The target was the outer membrane protein assembly factor BamE domain-containing protein from Burkholderiales.

Target sequence: MHAKLDALRRTAPALAATLLLSACAAFSPVTPGMTGDQVAARLGKPTRVLPMGESTRWQYAAGQQAIMVDLDTAGRVTSARQVLNASDFARIEVGLWTRARVQSEFGPPAKVDRVASWPGDIMTYRWREFEDLLFWVYLDQNDVVQRTGQGLDLSRDPPHDRF

Starting minibinder sequence: DYYYYYYYYSKSRYFRRFLRKLYRKNGIRYDDNGFPYLFDDEGYRYYFFRKDGKLYFYIKRIKDQ

Structure prediction before any mutation:
Amino acid sequence: MHAKLDALRRTAPALAATLLLSACAAFSPVTPGMTGDQVAARLGKPTRVLPMGESTRWQYAAGQQAIMVDLDTAGRVTSARQVLNASDFARIEVGLWTRARVQSEFGPPAKVDRVASWPGDIMTYRWREFEDLLFWVYLDQNDVVQRTGQGLDLSRDPPHDRF
Amino acid sequence: DYYYYYYYYSKSRYFRRFLRKLYRKNGIRYDDNGFPYLFDDEGYRYYFFRKDGKLYFYIKRIKDQ
């Protein structure tokens, strides 16, 4: 009895750490070392495939999520991340990033608008962080990012707000 | 012209429902600087901004519009 309790004590911290790590990495059913065939079996055909220097990026964009799966030259996953989030949007460098770089990092926008009071396109990303959100990327006439913005996505009726 | 600033936590379901009604009625407009806003029939404009990971609103009244 006491030997089992001691073994349980020794494994309980490891089990707790494992659960915490699993919760922190809860996003991806795809892990480093998988082949492209294994990724396709789990996620299906990517929305887009892009070169990223020596690596290849498979984009899985749907609704409020965009999963970026990077594969090395041997065709094995090096990372897989959901990128529509506040910390990743904060990586955008105003004045430096272009339309192309934003789309390689975040996938296709949900829509693109042109309005009279702005000289370029406005890209909109839909995402979620407790509530439905919009992220805007304002481009100038040369497709360079000049502004970003955030707001509520009010085009949807979430089930909890229908009462 | 006078205008108001409010600190407001966006998680109130009643305020979100109110903003959603404005959106359904009037949609989103863009001001002269390209900033998106919601508006009501009483001359108030509702703008968004994010600070410290939280979404806020400020409310601007367009006097004598």

All structures and outcomes below came from computation, and none was measured by experiment.

The first trial made the changes Pro36Tyr/Arg50His/Gly53Leu in the binder. Pro36, on strand 2, had rested against target Trp136. Arg50, on strand 3, had formed a salt bridge with target Glu129 and a hydrogen bond to Gln150, while loop residue Gly53 only grazed Glu129. With these changes, the predicted affinity fell. The variant had no reliable placement on the target. Crowding at Trp136 or loss of the salt bridge could have been responsible, but the effects were not separated.

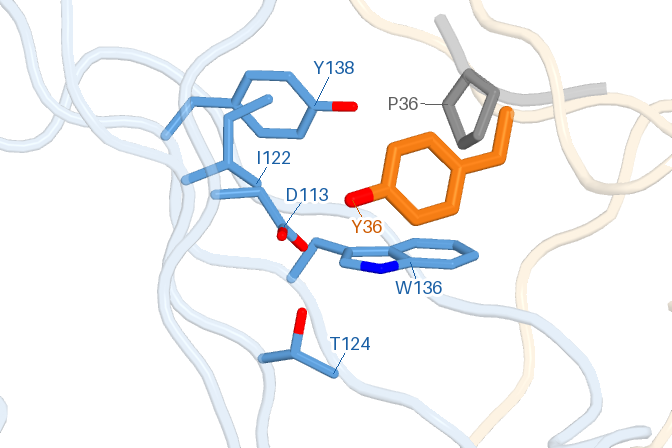
Pro36Tyr overlaid on the earlier pose near target Asp113, Ile122, Thr124, Trp136 and Tyr138, with the old side chain gray, the new one orange and target residues blue. Throughout, dashed lines are the polar contacts of just the one model drawn; the text goes by what most predictions agree on, which may be fewer bonds.

Gly34Met changed a strand 2 residue of the starting design whose backbone hydrogen-bonded to target Ser117 and Tyr138. It was expected to weaken the complex greatly. No dependable binding arrangement emerged. Glycine has no side chain, which probably let the backbone come closer to the target than methionine allowed.

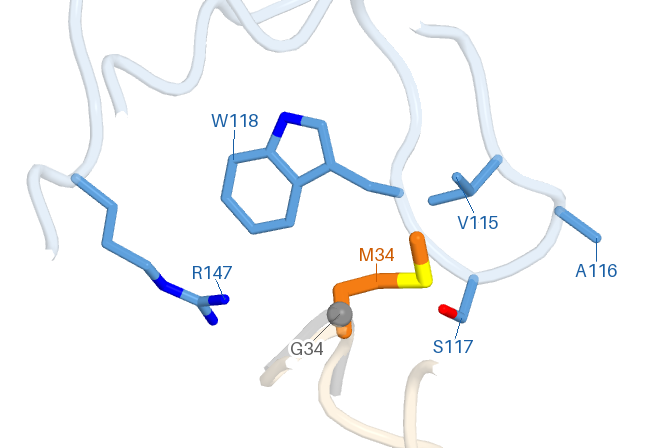
Gly34Met overlaid on the earlier pose, with target Val115, Ala116, Ser117, Trp118 and Arg147.

Leu38Ile, farther along strand 2, altered a side chain that lay against target Leu154. Compared with the starting design, the variant showed a loss in computed affinity. Ile38 only brushed Leu154, and binder Leu19 lost its contact there, although binder Tyr30 gained one with target Ile122. Branching nearer the backbone may have loosened this hydrophobic cluster.

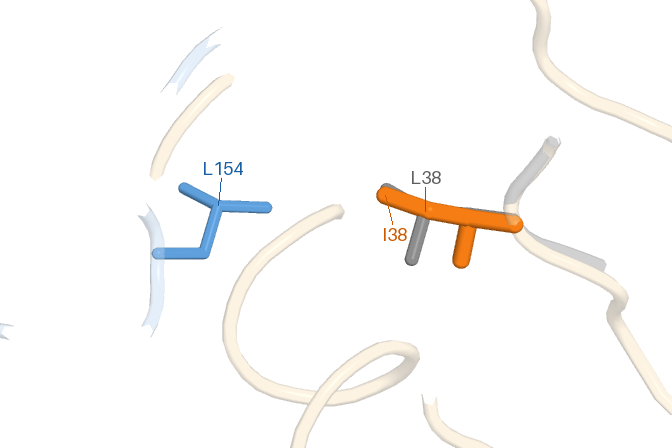
Leu38Ile beside target Leu154.

Arg16Met/Gly34Met/Arg50Asn replaced a helix 1 arginine that touched target Leu152, the glycine bonded to target Ser117 and Tyr138, and the arginine paired with target Glu129. The predicted effect on binding was strongly unfavorable. The binder could not be placed with confidence. Gly34Met alone had behaved similarly, so little could be learned about the other two changes.

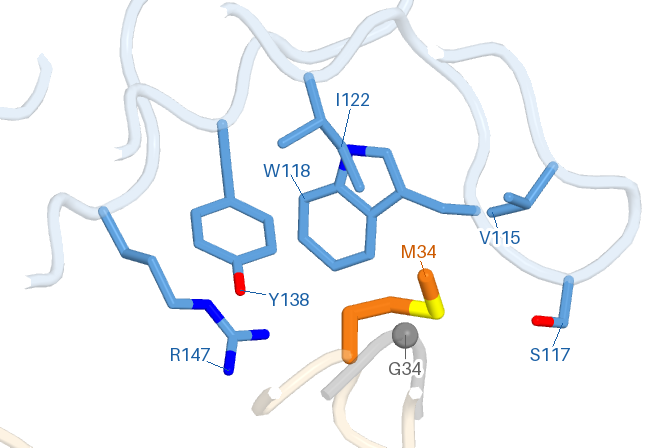
Gly34Met with target Val115, Ser117, Trp118, Ile122, Tyr138 and Arg147.

Ser12Tyr enlarged a helix 1 residue that had no persistent contact with the target. One would expect this variant to bind more tightly than the starting design, and it became the best design so far. Tyr12 made no persistent contact either, so the contacts did not explain the gain.

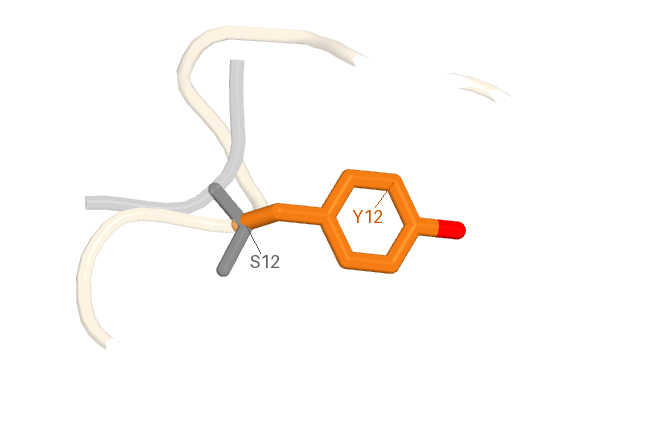
Ser12Tyr, with no target residue near enough to draw.

With Tyr12 carried forward, Gly34Glu put an acidic side chain where the binder's backbone met target Ser117 and Tyr138. The modelled affinity dropped sharply, and no trustworthy pose remained. Since uncharged methionine had done likewise, lack of room or a need for glycine's backbone flexibility seemed a likelier cause than charge.

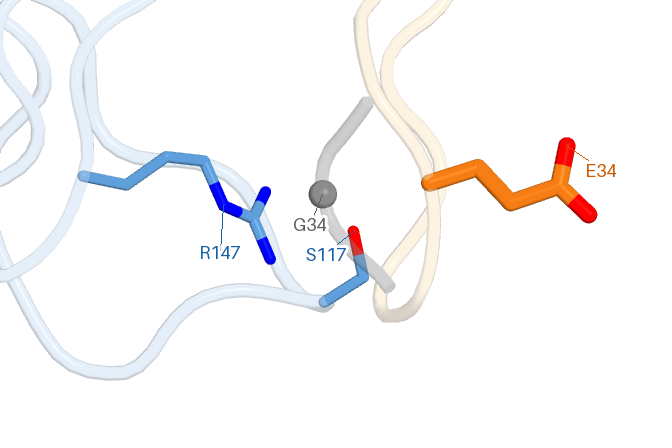
Gly34Glu overlaid on the earlier pose, with target Ser117 and Arg147.

Tyr23Leu replaced a helix 1 aromatic residue that lay across target Leu154 and Ser155. The change was expected to leave the complex much weaker. Leu23 still touched Leu154 but not Ser155, and the binder shifted. Its Arg16 reached target Pro158 and its Arg20 paired with Asp157, but Gly34 lost its hydrogen bond to target Ser117. The larger tyrosine may have helped hold both helix and strand in position.

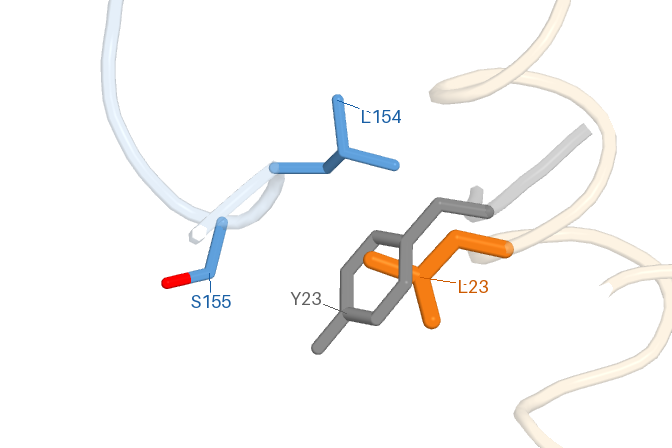
Tyr23Leu with target Leu154 and Ser155.

Tyr8Phe/Arg16Lys/Gly34Glu involved a loop tyrosine with no stable target contact, an arginine now salt-bridged to target Glu131, and the glycine at target Ser117 and Tyr138. Against the best design so far, the variant showed a large loss in predicted affinity. Its position on the target was uncertain, and Gly34Glu alone was probably enough to account for that.

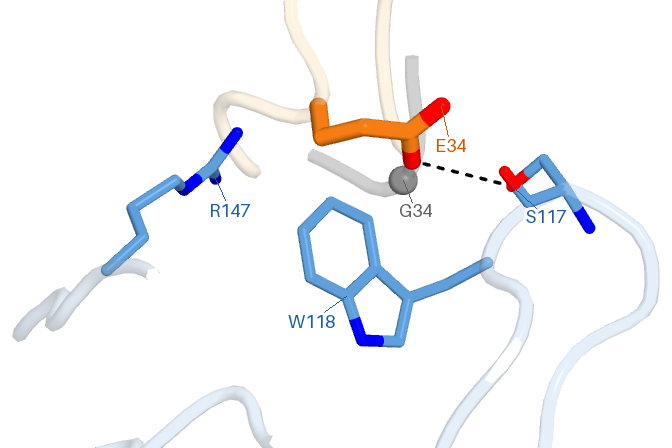
Gly34Glu with target Ser117, Trp118 and Arg147.

Asp31His changed a strand 1 residue whose backbone hydrogen-bonded to target Ser117. Its computed effect on binding was highly unfavorable, with no reliable pose. A backbone contact did not by itself explain why the side chain mattered. Aspartate often stabilizes turns, and here it may have shaped the loop leading to binder Gly34.

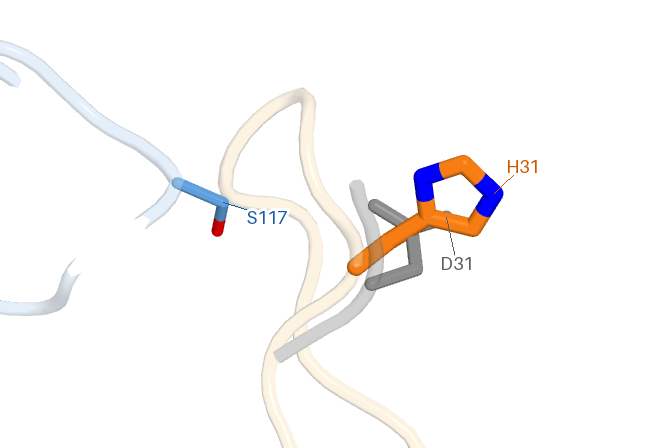
Asp31His overlaid on the earlier pose, with target Ser117.

Ile28Tyr/Leu38Ile/Leu55Tyr came next. Loop residue Ile28 had made no lasting target contact, Leu38 had touched target Leu154, and Leu55, on strand 4, had lain against target Gln150 and Leu152. The variant was expected to bind more tightly, and all three changes entered the best design so far.

In a shifted pose, Tyr28 settled against target Leu134 and Trp136 and hydrogen-bonded to the Leu152 backbone. Tyr55 hydrogen-bonded to target Glu129 and the Phe130 backbone, and touched Phe130, Glu131 and Leu133. Ile38 only skimmed Leu154, while binder Phe48 gained target Leu133 and Gln150. Either tyrosine could have helped by combining a broad ring with a hydroxyl, but this trial could not assign credit.

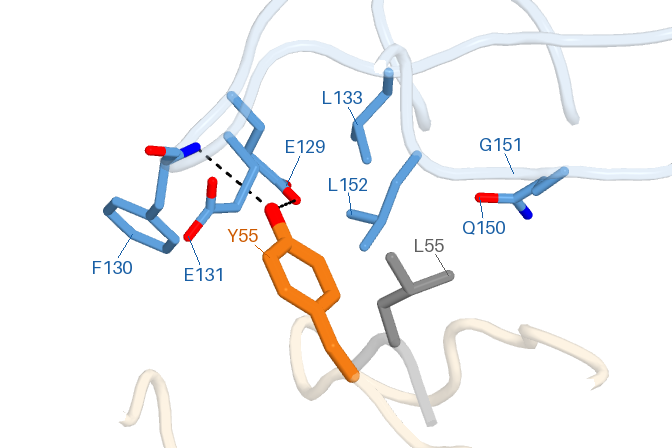
Leu55Tyr with target Glu129, Phe130, Glu131, Leu133, Gln150, Gly151 and Leu152.

Phe18Glu introduced a charge at a helix 1 position without steady target contact. The predicted affinity stayed about where it was, and the change was not kept. Glu18 did not engage the target either. Binder Arg16 switched its salt bridge from target Glu131 to Asp161, Arg20 reached target Pro158, Tyr30 hydrogen-bonded to target Trp136, and Phe48 lost target Leu133. These rearrangements may have roughly cancelled.

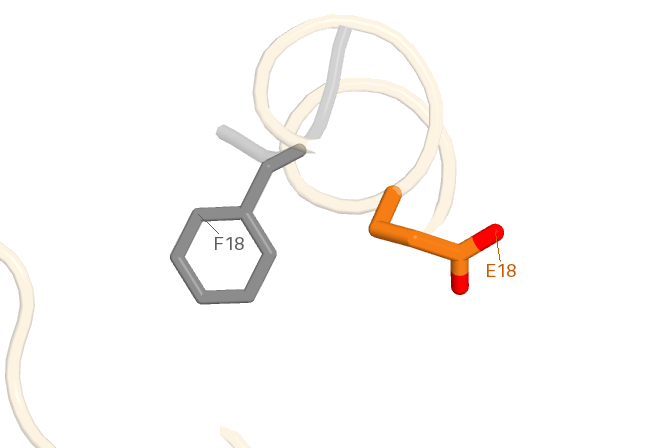
Phe18Glu, with no target residue near enough to draw.

Arg16Met, now on its own, removed the side chain that touched and salt-bridged target Glu131. It was expected to leave the strength of the complex about unchanged, and Arg16 was retained. The pose moved, with Met16 meeting target Leu152, binder Tyr12 touching target Phe130 and hydrogen-bonding to Glu131, and binder Arg20 reaching target Pro158. The salt bridge thus appeared replaceable.

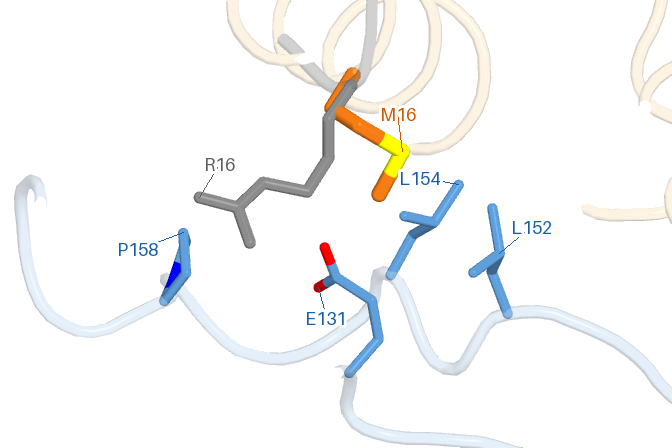
Arg16Met with target Glu131, Leu152, Leu154 and Pro158.

Tyr55Leu restored the original strand 4 residue, removing the tyrosine that engaged target Glu129, Phe130, Glu131 and Leu133. The variant showed a gain in computed affinity and became the best design so far. Leu55 rested on target Leu152 and the binder shifted, its Arg50 now touching target Trp127 and hydrogen-bonding to Gln150. Binder Arg16 lost its bridge to target Glu131, and Phe48 lost target Leu133 and Gln150.

Despite its richer contacts, Tyr55 may have held the binder in a poorer orientation. Since Leu38Ile alone had been unfavorable, Ile28Tyr was the likeliest source of the triple change's gain, though it was never tested singly.

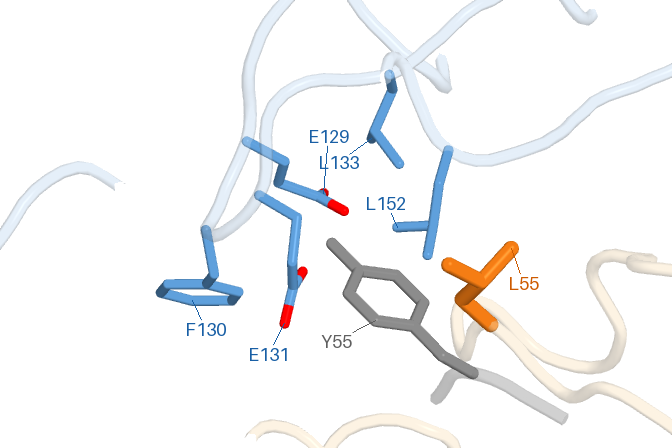
Tyr55Leu with target Glu129, Phe130, Glu131, Leu133 and Leu152.

Phe35Leu removed a strand 2 ring that lay against target Arg147. The predicted effect on binding was unfavorable. Leu35 kept the contact, but the pose moved. An aromatic face can attract arginine's positive charge in a way leucine cannot, which may have made the difference.

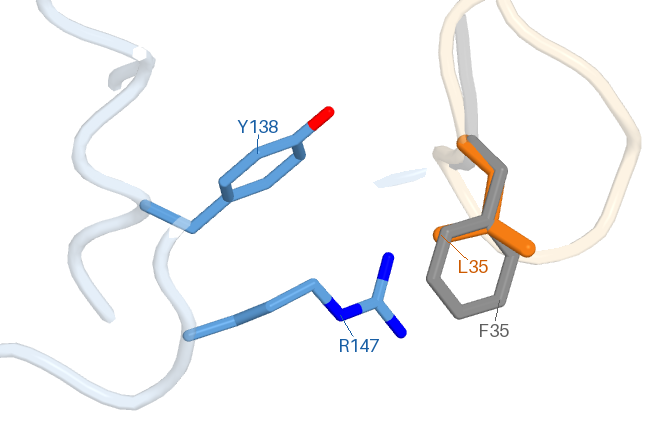
Phe35Leu with target Tyr138 and Arg147.

Phe48Leu changed the strand 3 residue covering target Gly151 and Leu152. One would expect this variant to bind far more weakly than the best design so far. Leu48 kept both contacts and added Gln150, and binder Arg16 regained target Glu131, but the binder shifted and its Ile38 lost target Leu154. A flat ring probably fitted the exposed backbone at Gly151 better than a branched side chain did.

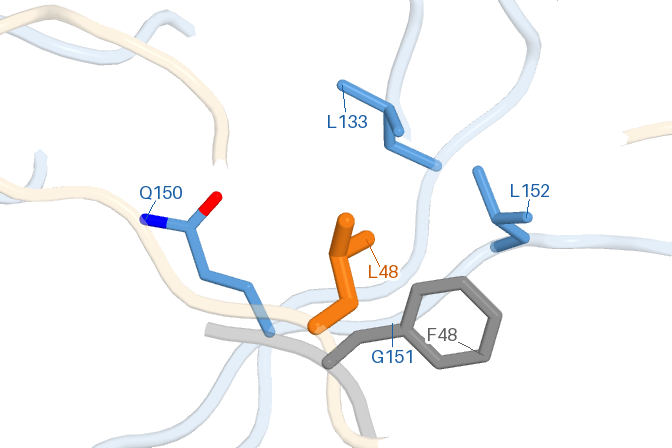
Phe48Leu with target Leu133, Gln150, Gly151 and Leu152.

Arg17Gln/Arg20Val/Gly34Thr changed two helix 1 arginines and the glycine bonded to target Ser117 and Tyr138. Arg17 had paired with target Asp161. Arg20 had paired with target Asp157 and hydrogen-bonded to the backbone of Leu154, Ser155 and Arg156. With these changes, the modelled affinity fell steeply, and no credible pose was found. That matched every other Gly34 replacement, so the cost of losing the arginines remained unknown.

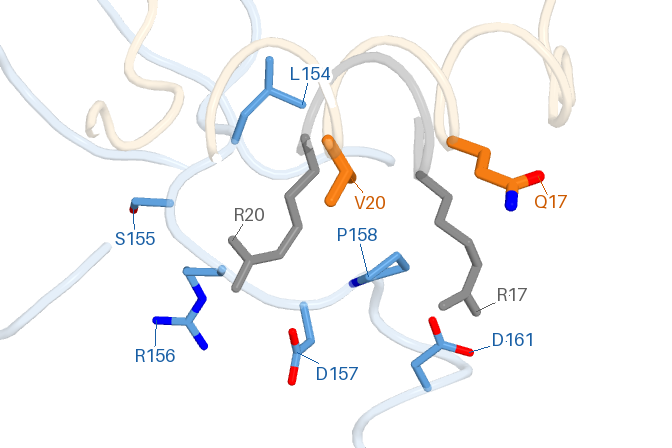
Arg20Val and Arg17Gln overlaid on the earlier pose, with target Leu154, Ser155, Arg156, Asp157, Pro158 and Asp161.

The best design overall carried Ser12Tyr/Ile28Tyr/Leu38Ile. It had a confidently modelled interface and was predicted to bind far better than the start.

Its sequence: DYYYYYYYYSKYRYFRRFLRKLYRKNGYRYDDNGFPYIFDDEGYRYYFFRKDGKLYFYIKRIKDQ

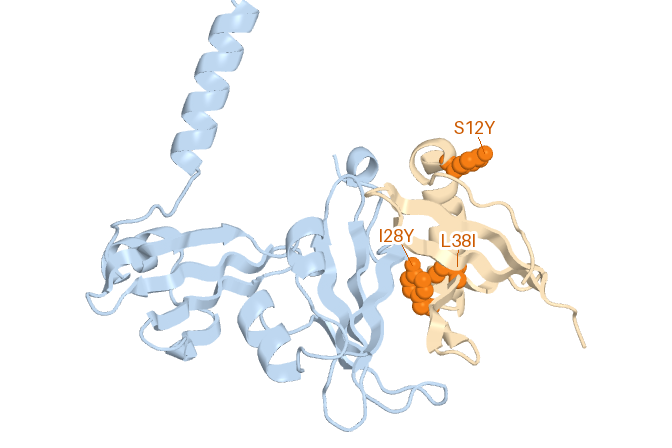
The whole final complex, with the target pale blue, the binder pale orange and the side chains that differ from the start as orange spheres.

For this target, the predictions favored a binder whose backbone hydrogen-bonded to target Ser117, Tyr138 and Arg147, with glycine at binder position 34 and aspartate at 31. Around that segment they favored aromatic side chains: Tyr23 on target Leu154 and Ser155, Phe35 on target Arg147, Phe48 on target Gly151 and Leu152, and probably Tyr28 on target Leu134 and Trp136. Leucine was preferred to tyrosine at binder position 55, and tyrosine to serine at 12, the latter for no clear reason. Binder Arg17, Arg20 and Arg50 complemented target Asp161, Asp157 and Glu129, though none was changed alone, while binder positions 16 and 18 tolerated the single changes tried. The predictions argued against adding a side chain at 34, trading the rings at 23, 35 or 48 for leucine, or adopting Leu38Ile by itself simply because the best design contained it.